Swapping side chains on a nanobody against a FeoA-like domain

The target, a bacterial ferrous iron transporter FeoA-like domain-containing protein: MKELNLLQAELGRNFVIEKIDLDKESKLRLHTMGIHARNIYVKTGGNSASPVLISNVSNMSTPIALGQNLASNIYISYIHAPH

The starting nanobody: QVQLQESGGGLVQAGGSLRLSCAASGNISSFVEVGWYRQAPGKERELVASIWNNGIIFYADSVKGRFTISRDNAKNTVYLQMNSLKPEDTAVYYCAALDLARFRRLSRYGDDAYYWGQGTQVTVSS

The modelled site spans the target's strand residues V16, V42 and T44 and loop residues G12, N14, I40, V57 and I79 to A81. Much of it is nonpolar, but N14 hydrogen bonds to the binder's E33, W52 and Y114. Numbering is sequential along each chain, with no antibody scheme. All structures and outcomes here are computed rather than measured. Each mutant is built on and compared with the best design so far, called the reference. Every swap is in the binder.

The first mutant changes E to R at position 33 in CDR1 and N to R at position 54 in CDR2. E33 hydrogen bonds to target N14, while N54 only grazes target S55 to V57. Predicted binding moves sharply downward, and the model finds no reliable placement. Arginine reverses the charge at 33 and cannot accept a hydrogen bond as glutamate does, though either swap could be responsible.

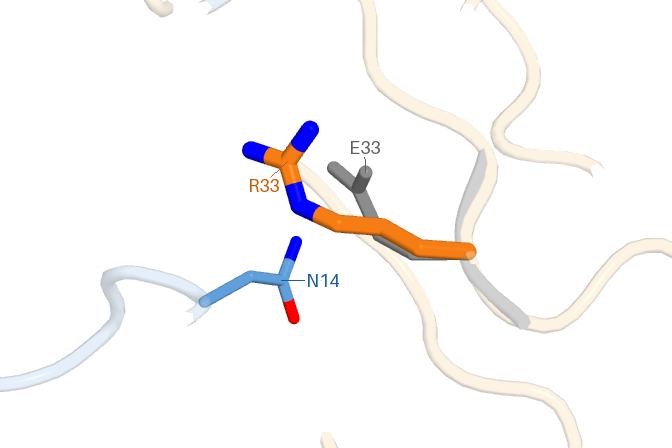
E to R at 33 beside target N14, overlaid on the reference pose, with the old side chain gray, the new one orange and the target blue. These views use one predicted model apiece and draw its polar contacts as dashes; the discussion ignores those that don't recur across predictions.

The next swaps, both in CDR2, are W to Y at position 52 and I to R at position 56. W52 hydrogen bonds to target N14 and lies against G12, V42 and V57; I56 rests on target T44. Predicted affinity increases, and this becomes the reference. Y52 keeps N14, V42 and V57, while R56 hydrogen bonds to the T44 backbone, and both reach target M60. The binder's F58 gains V42 and T44, although CDR3 gains and loses contacts. The slimmer ring may let CDR2 settle closer while arginine adds a polar anchor, but the credit cannot be divided.

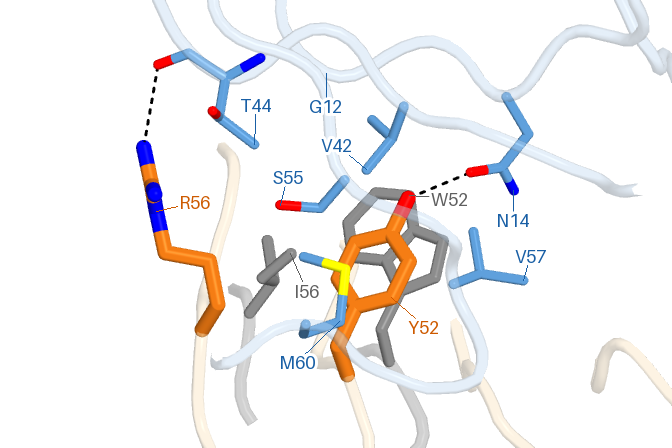
W to Y at 52 and I to R at 56, with target N14, V42, T44, V57 and M60.

Another mutant combines Y to L at position 52 with two CDR3 swaps, L to V at position 98 and L to D at position 100. Y52 meets target N14, V42, V57 and M60, both leucines touch target I40, and L100 also touches S58. The computed verdict is much worse binding, with no dependable pose. Plausible costs include losing tyrosine's hydrogen bond and putting a charge beside nonpolar I40.

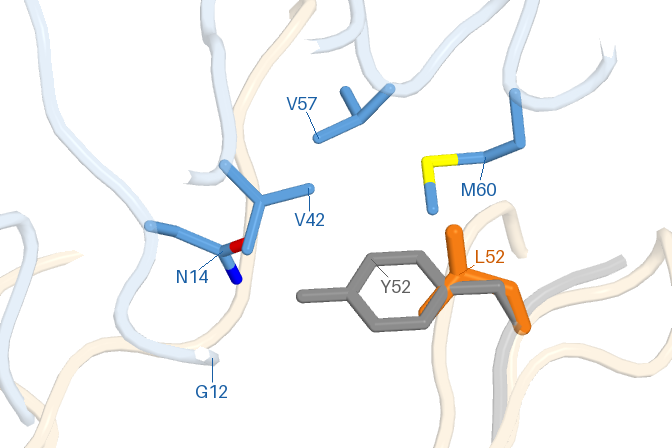
Y to L at 52, overlaid on the reference pose, near target N14, V42 and V57.

Next come R to I at position 56, F to N at position 58 and S to G at position 107. R56 holds the target's T44 backbone, F58 covers target G12, V42 and T44, and S107 has no lasting contact. Against the reference, the prediction is far worse, and the binder's placement is uncertain. Isoleucine's side chain cannot hydrogen bond, and small, polar asparagine probably covers V42 poorly.

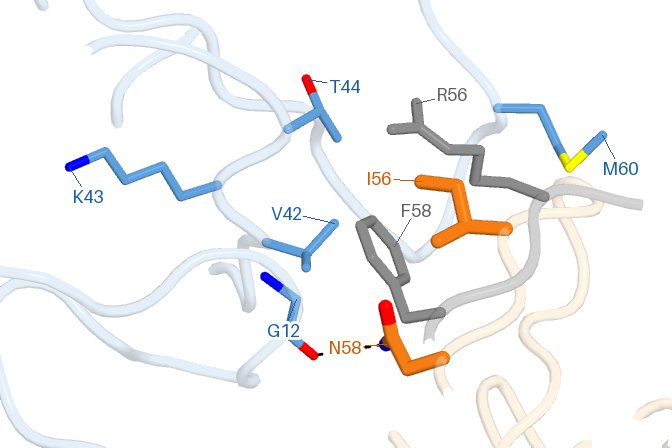
F to N at 58 and R to I at 56, with target G12, V42, T44 and M60.

Now take R to L at position 56 with Y to R at position 109. R56 touches target T44 and M60, and Y109, in CDR3, leans on target V16. This mutant is expected to bind less well. L56 merely brushes V42, T44 and S55, and R109 finds no steady partner. Losing the backbone hydrogen bond and the ring over V16 could each contribute.

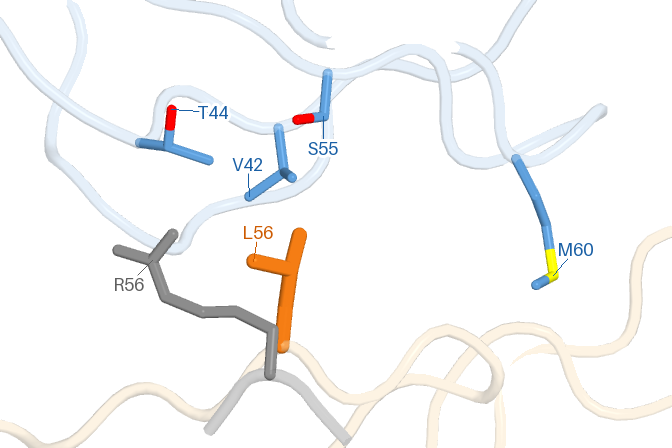
R to L at 56, with target V42, T44, S55 and M60.

Further along CDR3, a mutant swaps D to R at position 112 and Y to W at position 114. D112 skims target H80 and A81, while Y114 hydrogen bonds to target N14 and rests on I79. The pair hurts predicted binding badly, leaving no credible pose. Tryptophan is bulkier and lacks the hydroxyl, so it may fit N14 poorly, but the charge reversal could matter too.

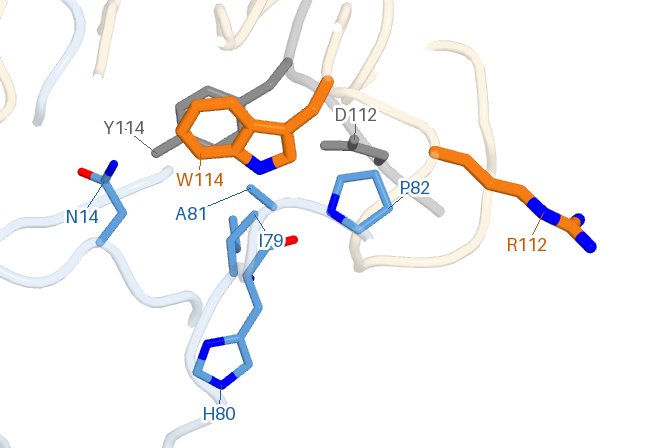
Y to W at 114 and D to R at 112, with target N14 and I79 to P82.

The following mutant pairs Y to R at position 52 with L to T at position 98. The tyrosine spans target N14, V42, V57 and M60, and the leucine meets target I40. Modelled binding drops steeply, and no clear complex emerges. Both swaps bring polar groups to nonpolar surfaces, which likely suits neither spot.

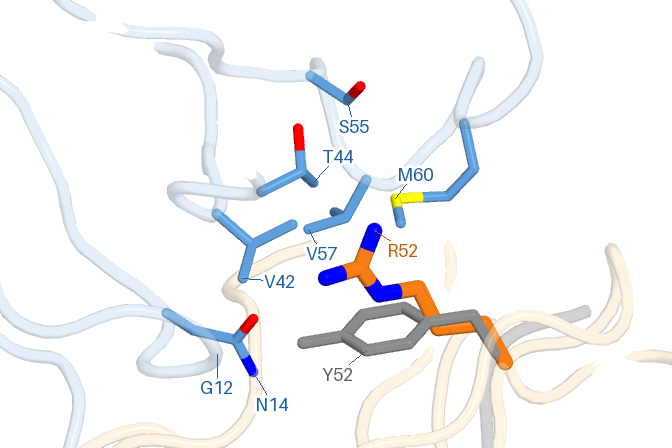
Y to R at 52, overlaid on the reference pose, near target N14, V42, V57 and M60.

Then come Y to K at position 52, Y to A at position 109 and D to E at position 112. Y52 sits by target N14 and V42, Y109 covers target V16, and D112 is barely in contact. Predicted affinity decreases greatly, with no trustworthy placement. Removing both rings seems a likelier cause than lengthening a peripheral acid.

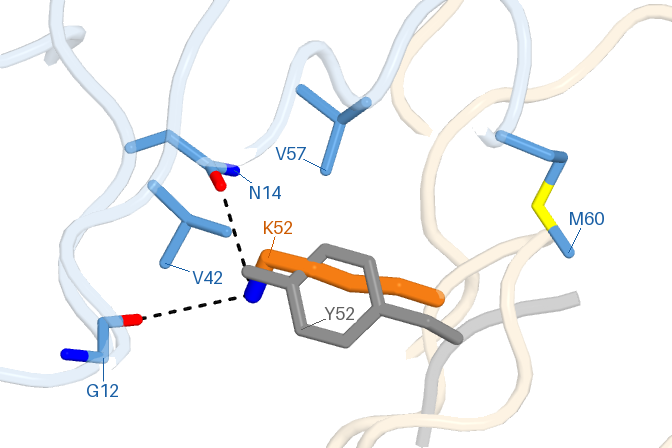
Y to K at 52, with target G12, N14, V42, V57 and M60.

Within CDR2, another mutant makes Y to F at position 52, R to K at position 56 and F to S at position 58. The old residues hydrogen bond to target N14, hydrogen bond to the T44 backbone and cover V42, respectively. The model's verdict is much weaker binding, without a settled pose. Even the conservative swaps remove something, a hydroxyl at 52 and a guanidinium group at 56, and serine leaves little to cover V42.

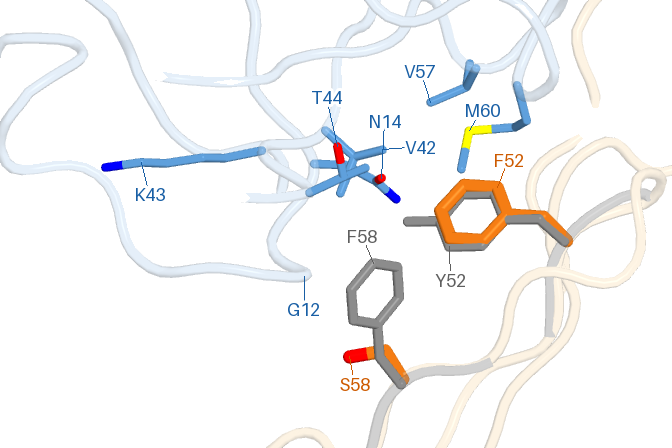
Y to F at 52 and F to S at 58, overlaid on the reference pose, near target N14, V42 and T44.

R to I at position 56 and F to N at position 58 now appear with S107 left alone. The old pair lies over target G12, V42, T44 and M60. The prediction falls far below the reference, with no reliable pose, so these swaps suffice without the glycine at 107. Since the starting design docks with I56, losing the F58 ring is the stronger suspect.

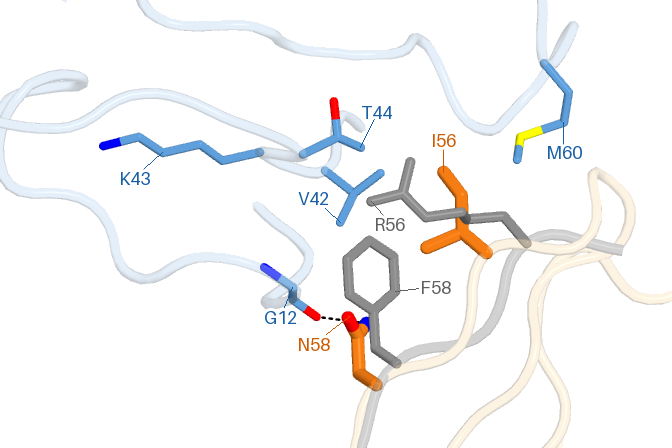
F to N at 58 and R to I at 56, with target G12, V42 to T44 and M60.

The next pair is L to V at position 98 and Y to R at position 109, where the old side chains touch target I40 and V16, respectively. This mutant is predicted to bind much less well and cannot be placed with confidence. An earlier mutant still docks with R109, so suspicion falls on valine, which may be too short to reach I40.

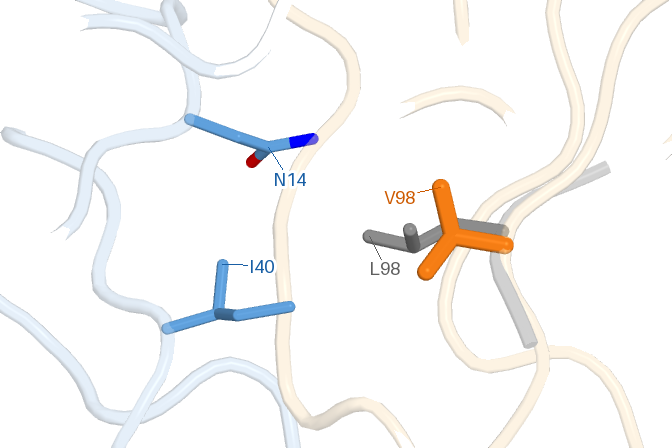
L to V at 98, overlaid on the reference pose, with target N14 and I40.

A further mutant carries V to M at position 34, F to W at position 103 and D to G at position 112. V34 has no steady contact, F103 lies on target V16 and I40, and D112 grazes target H80 and A81. The combination helps predicted binding and becomes the reference. W103 keeps V16 and I40 and adds a hydrogen bond to the backbone of target R38, although the binder's L100 loses I40. Neither M34 nor G112 holds the target. Tryptophan's ring NH, which phenylalanine lacks, is a plausible source of the gain, but the swap is never tested alone.

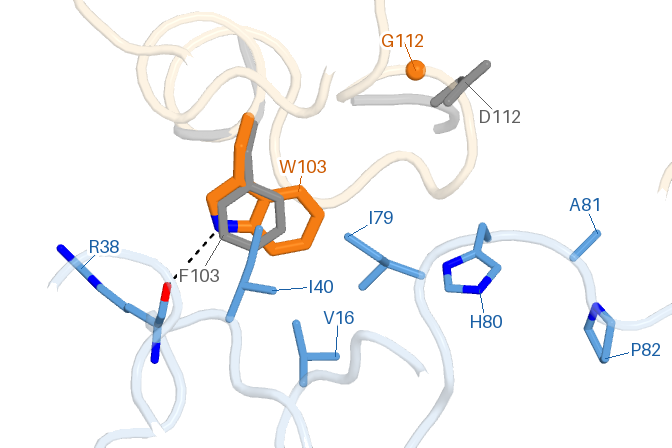
F to W at 103 and D to G at 112, with target V16, R38, I40, H80 and A81.

On this reference come D to Y at position 111 and Y to H at position 114. D111 hydrogen bonds to the target backbone at I79 and A81, while Y114 bonds to target N14 and H80 and touches I79. Computed binding moves far downward, and the pose is unresolved. Histidine may fall short of N14, or the bulky ring at 111 may crowd the target's tail.

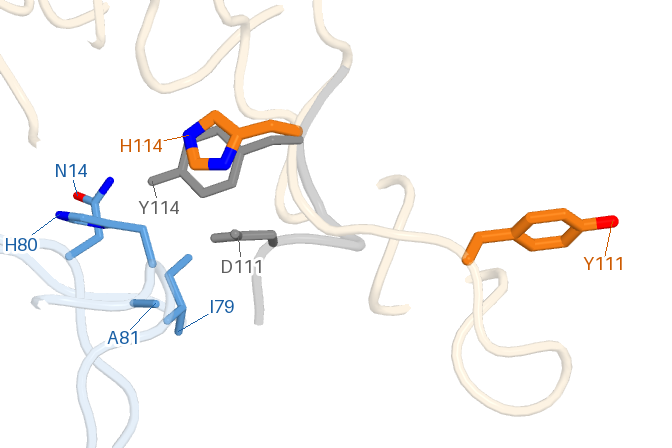
Y to H at 114 and D to Y at 111, overlaid on the reference pose, with target N14 and I79 to A81.

Next are Y to H at position 52 and G to R at position 110. Y52 engages target N14, V42, V57 and M60, while G110 just brushes target I79. Expected affinity decreases. H52 keeps M60 and hydrogen bonds to the V57 backbone, but gives up N14 and V42, and R110 has no steady contact. The binder's R56 also loses its T44 bond, and F58 loses V42. The smaller ring may seat CDR2 differently, loosening its neighbours.

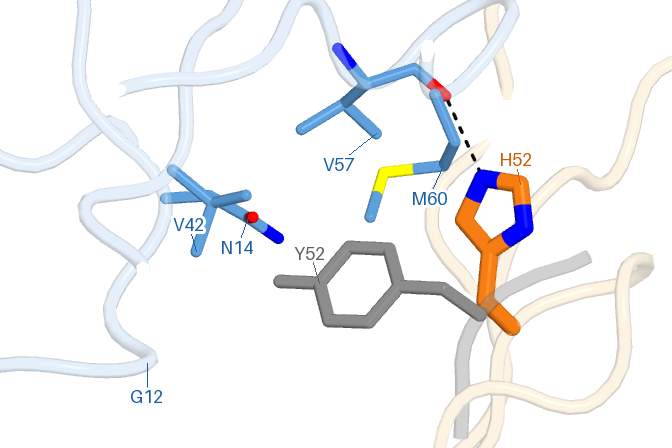
Y to H at 52, with target N14, V42, V57 and M60.

Another mutant swaps F to I at position 31 and S to G at position 107, where neither old residue steadily touches the target. The computed verdict is improved binding, making this the reference. The new residues make no lasting contact either. Elsewhere, L98 trades target I79 for V57, D111 gains target P82, and Y114 loses its bond to H80. These contacts do not explain the gain, which may come from altered loop shape.

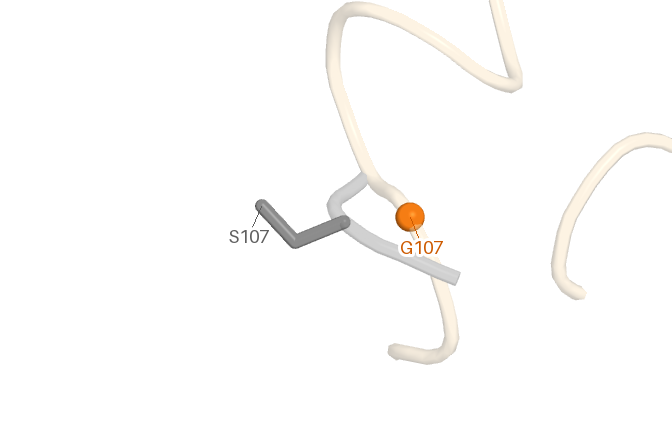
S to G at 107, with no target residue close enough to draw.

Now consider Y to F at position 52 with R to H at position 108. Y52 hydrogen bonds to target N14, and R108 forms a salt bridge with target E18. The prediction is far worse than the reference, with no convincing placement. Phenylalanine has no hydroxyl and histidine is short and mostly uncharged, so both polar links are probably lost.

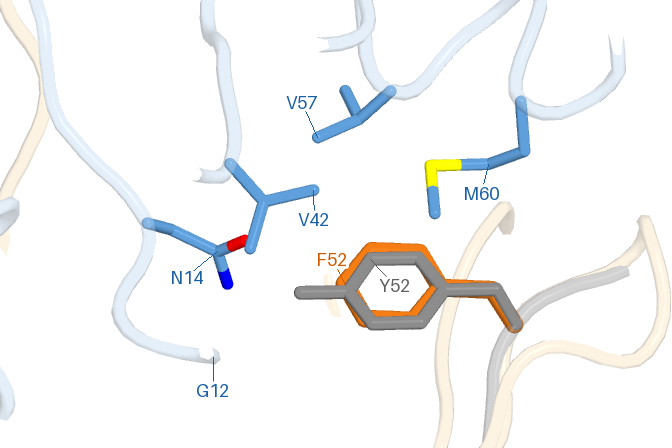
Y to F at 52, overlaid on the reference pose, near target N14, V42 and V57.

Y to L at position 52 is then paired with N to I at position 54. Both old residues touch target M60, and Y52 also meets N14, V42 and V57. This mutant is expected to bind much more weakly, and the model cannot settle on a pose. Leucine offers neither a ring nor a hydrogen bond, a likely cost, though the part played by isoleucine is unknown.

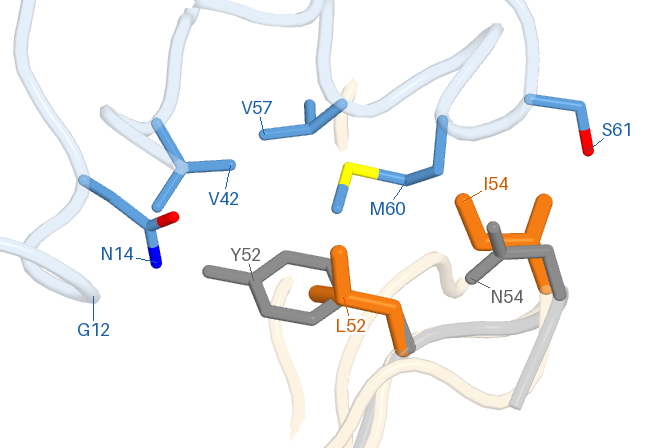
Y to L at 52 and N to I at 54, overlaid on the reference pose, near target N14, V57, M60 and S61.

The best design overall carries I31, M34, Y52, R56, W103, G107 and G112. It is predicted to bind far better than the start, with moderate confidence in its interface.

Its sequence: QVQLQESGGGLVQAGGSLRLSCAASGNISSIVEMGWYRQAPGKERELVASIYNNGRIFYADSVKGRFTISRDNAKNTVYLQMNSLKPEDTAVYYCAALDLARWRRLGRYGDGAYYWGQGTQVTVSS

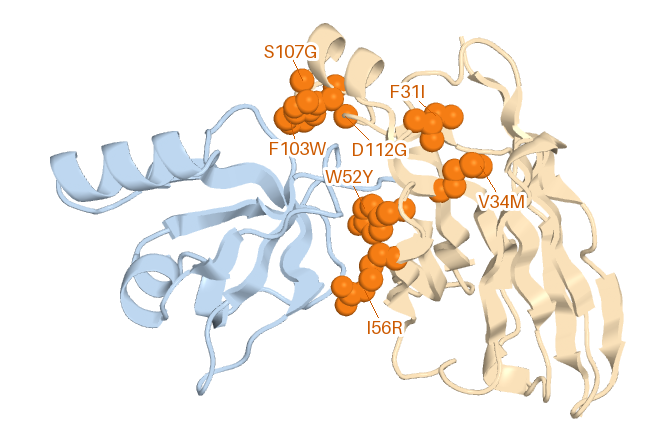
The final complex, target pale blue and binder pale orange, with side chains that differ from the start as orange spheres.

For this target, the predictions favor rings that combine nonpolar cover with a hydrogen bond. The binder's Y52 bonds to target N14 while covering V42, V57 and M60; Y114 bonds to N14 beside I79; and W103 covers V16, I40 and I79 while bonding to the R38 backbone. Between them, the favored design keeps an aromatic at 58 over target V42 and T44, and a full-length leucine at 98 against I40 and V57. Its charged anchors are E33 for N14, R56 for the T44 backbone and R108 for E18.

The predictions disfavor shrinking 58 or 98, putting nonaromatic residues at 52, and removing those anchors. Even histidine or phenylalanine at 52, and histidine or tryptophan at 114, appear only in mutants predicted to bind less well. Because every mutant combines swaps, each preference remains an inference.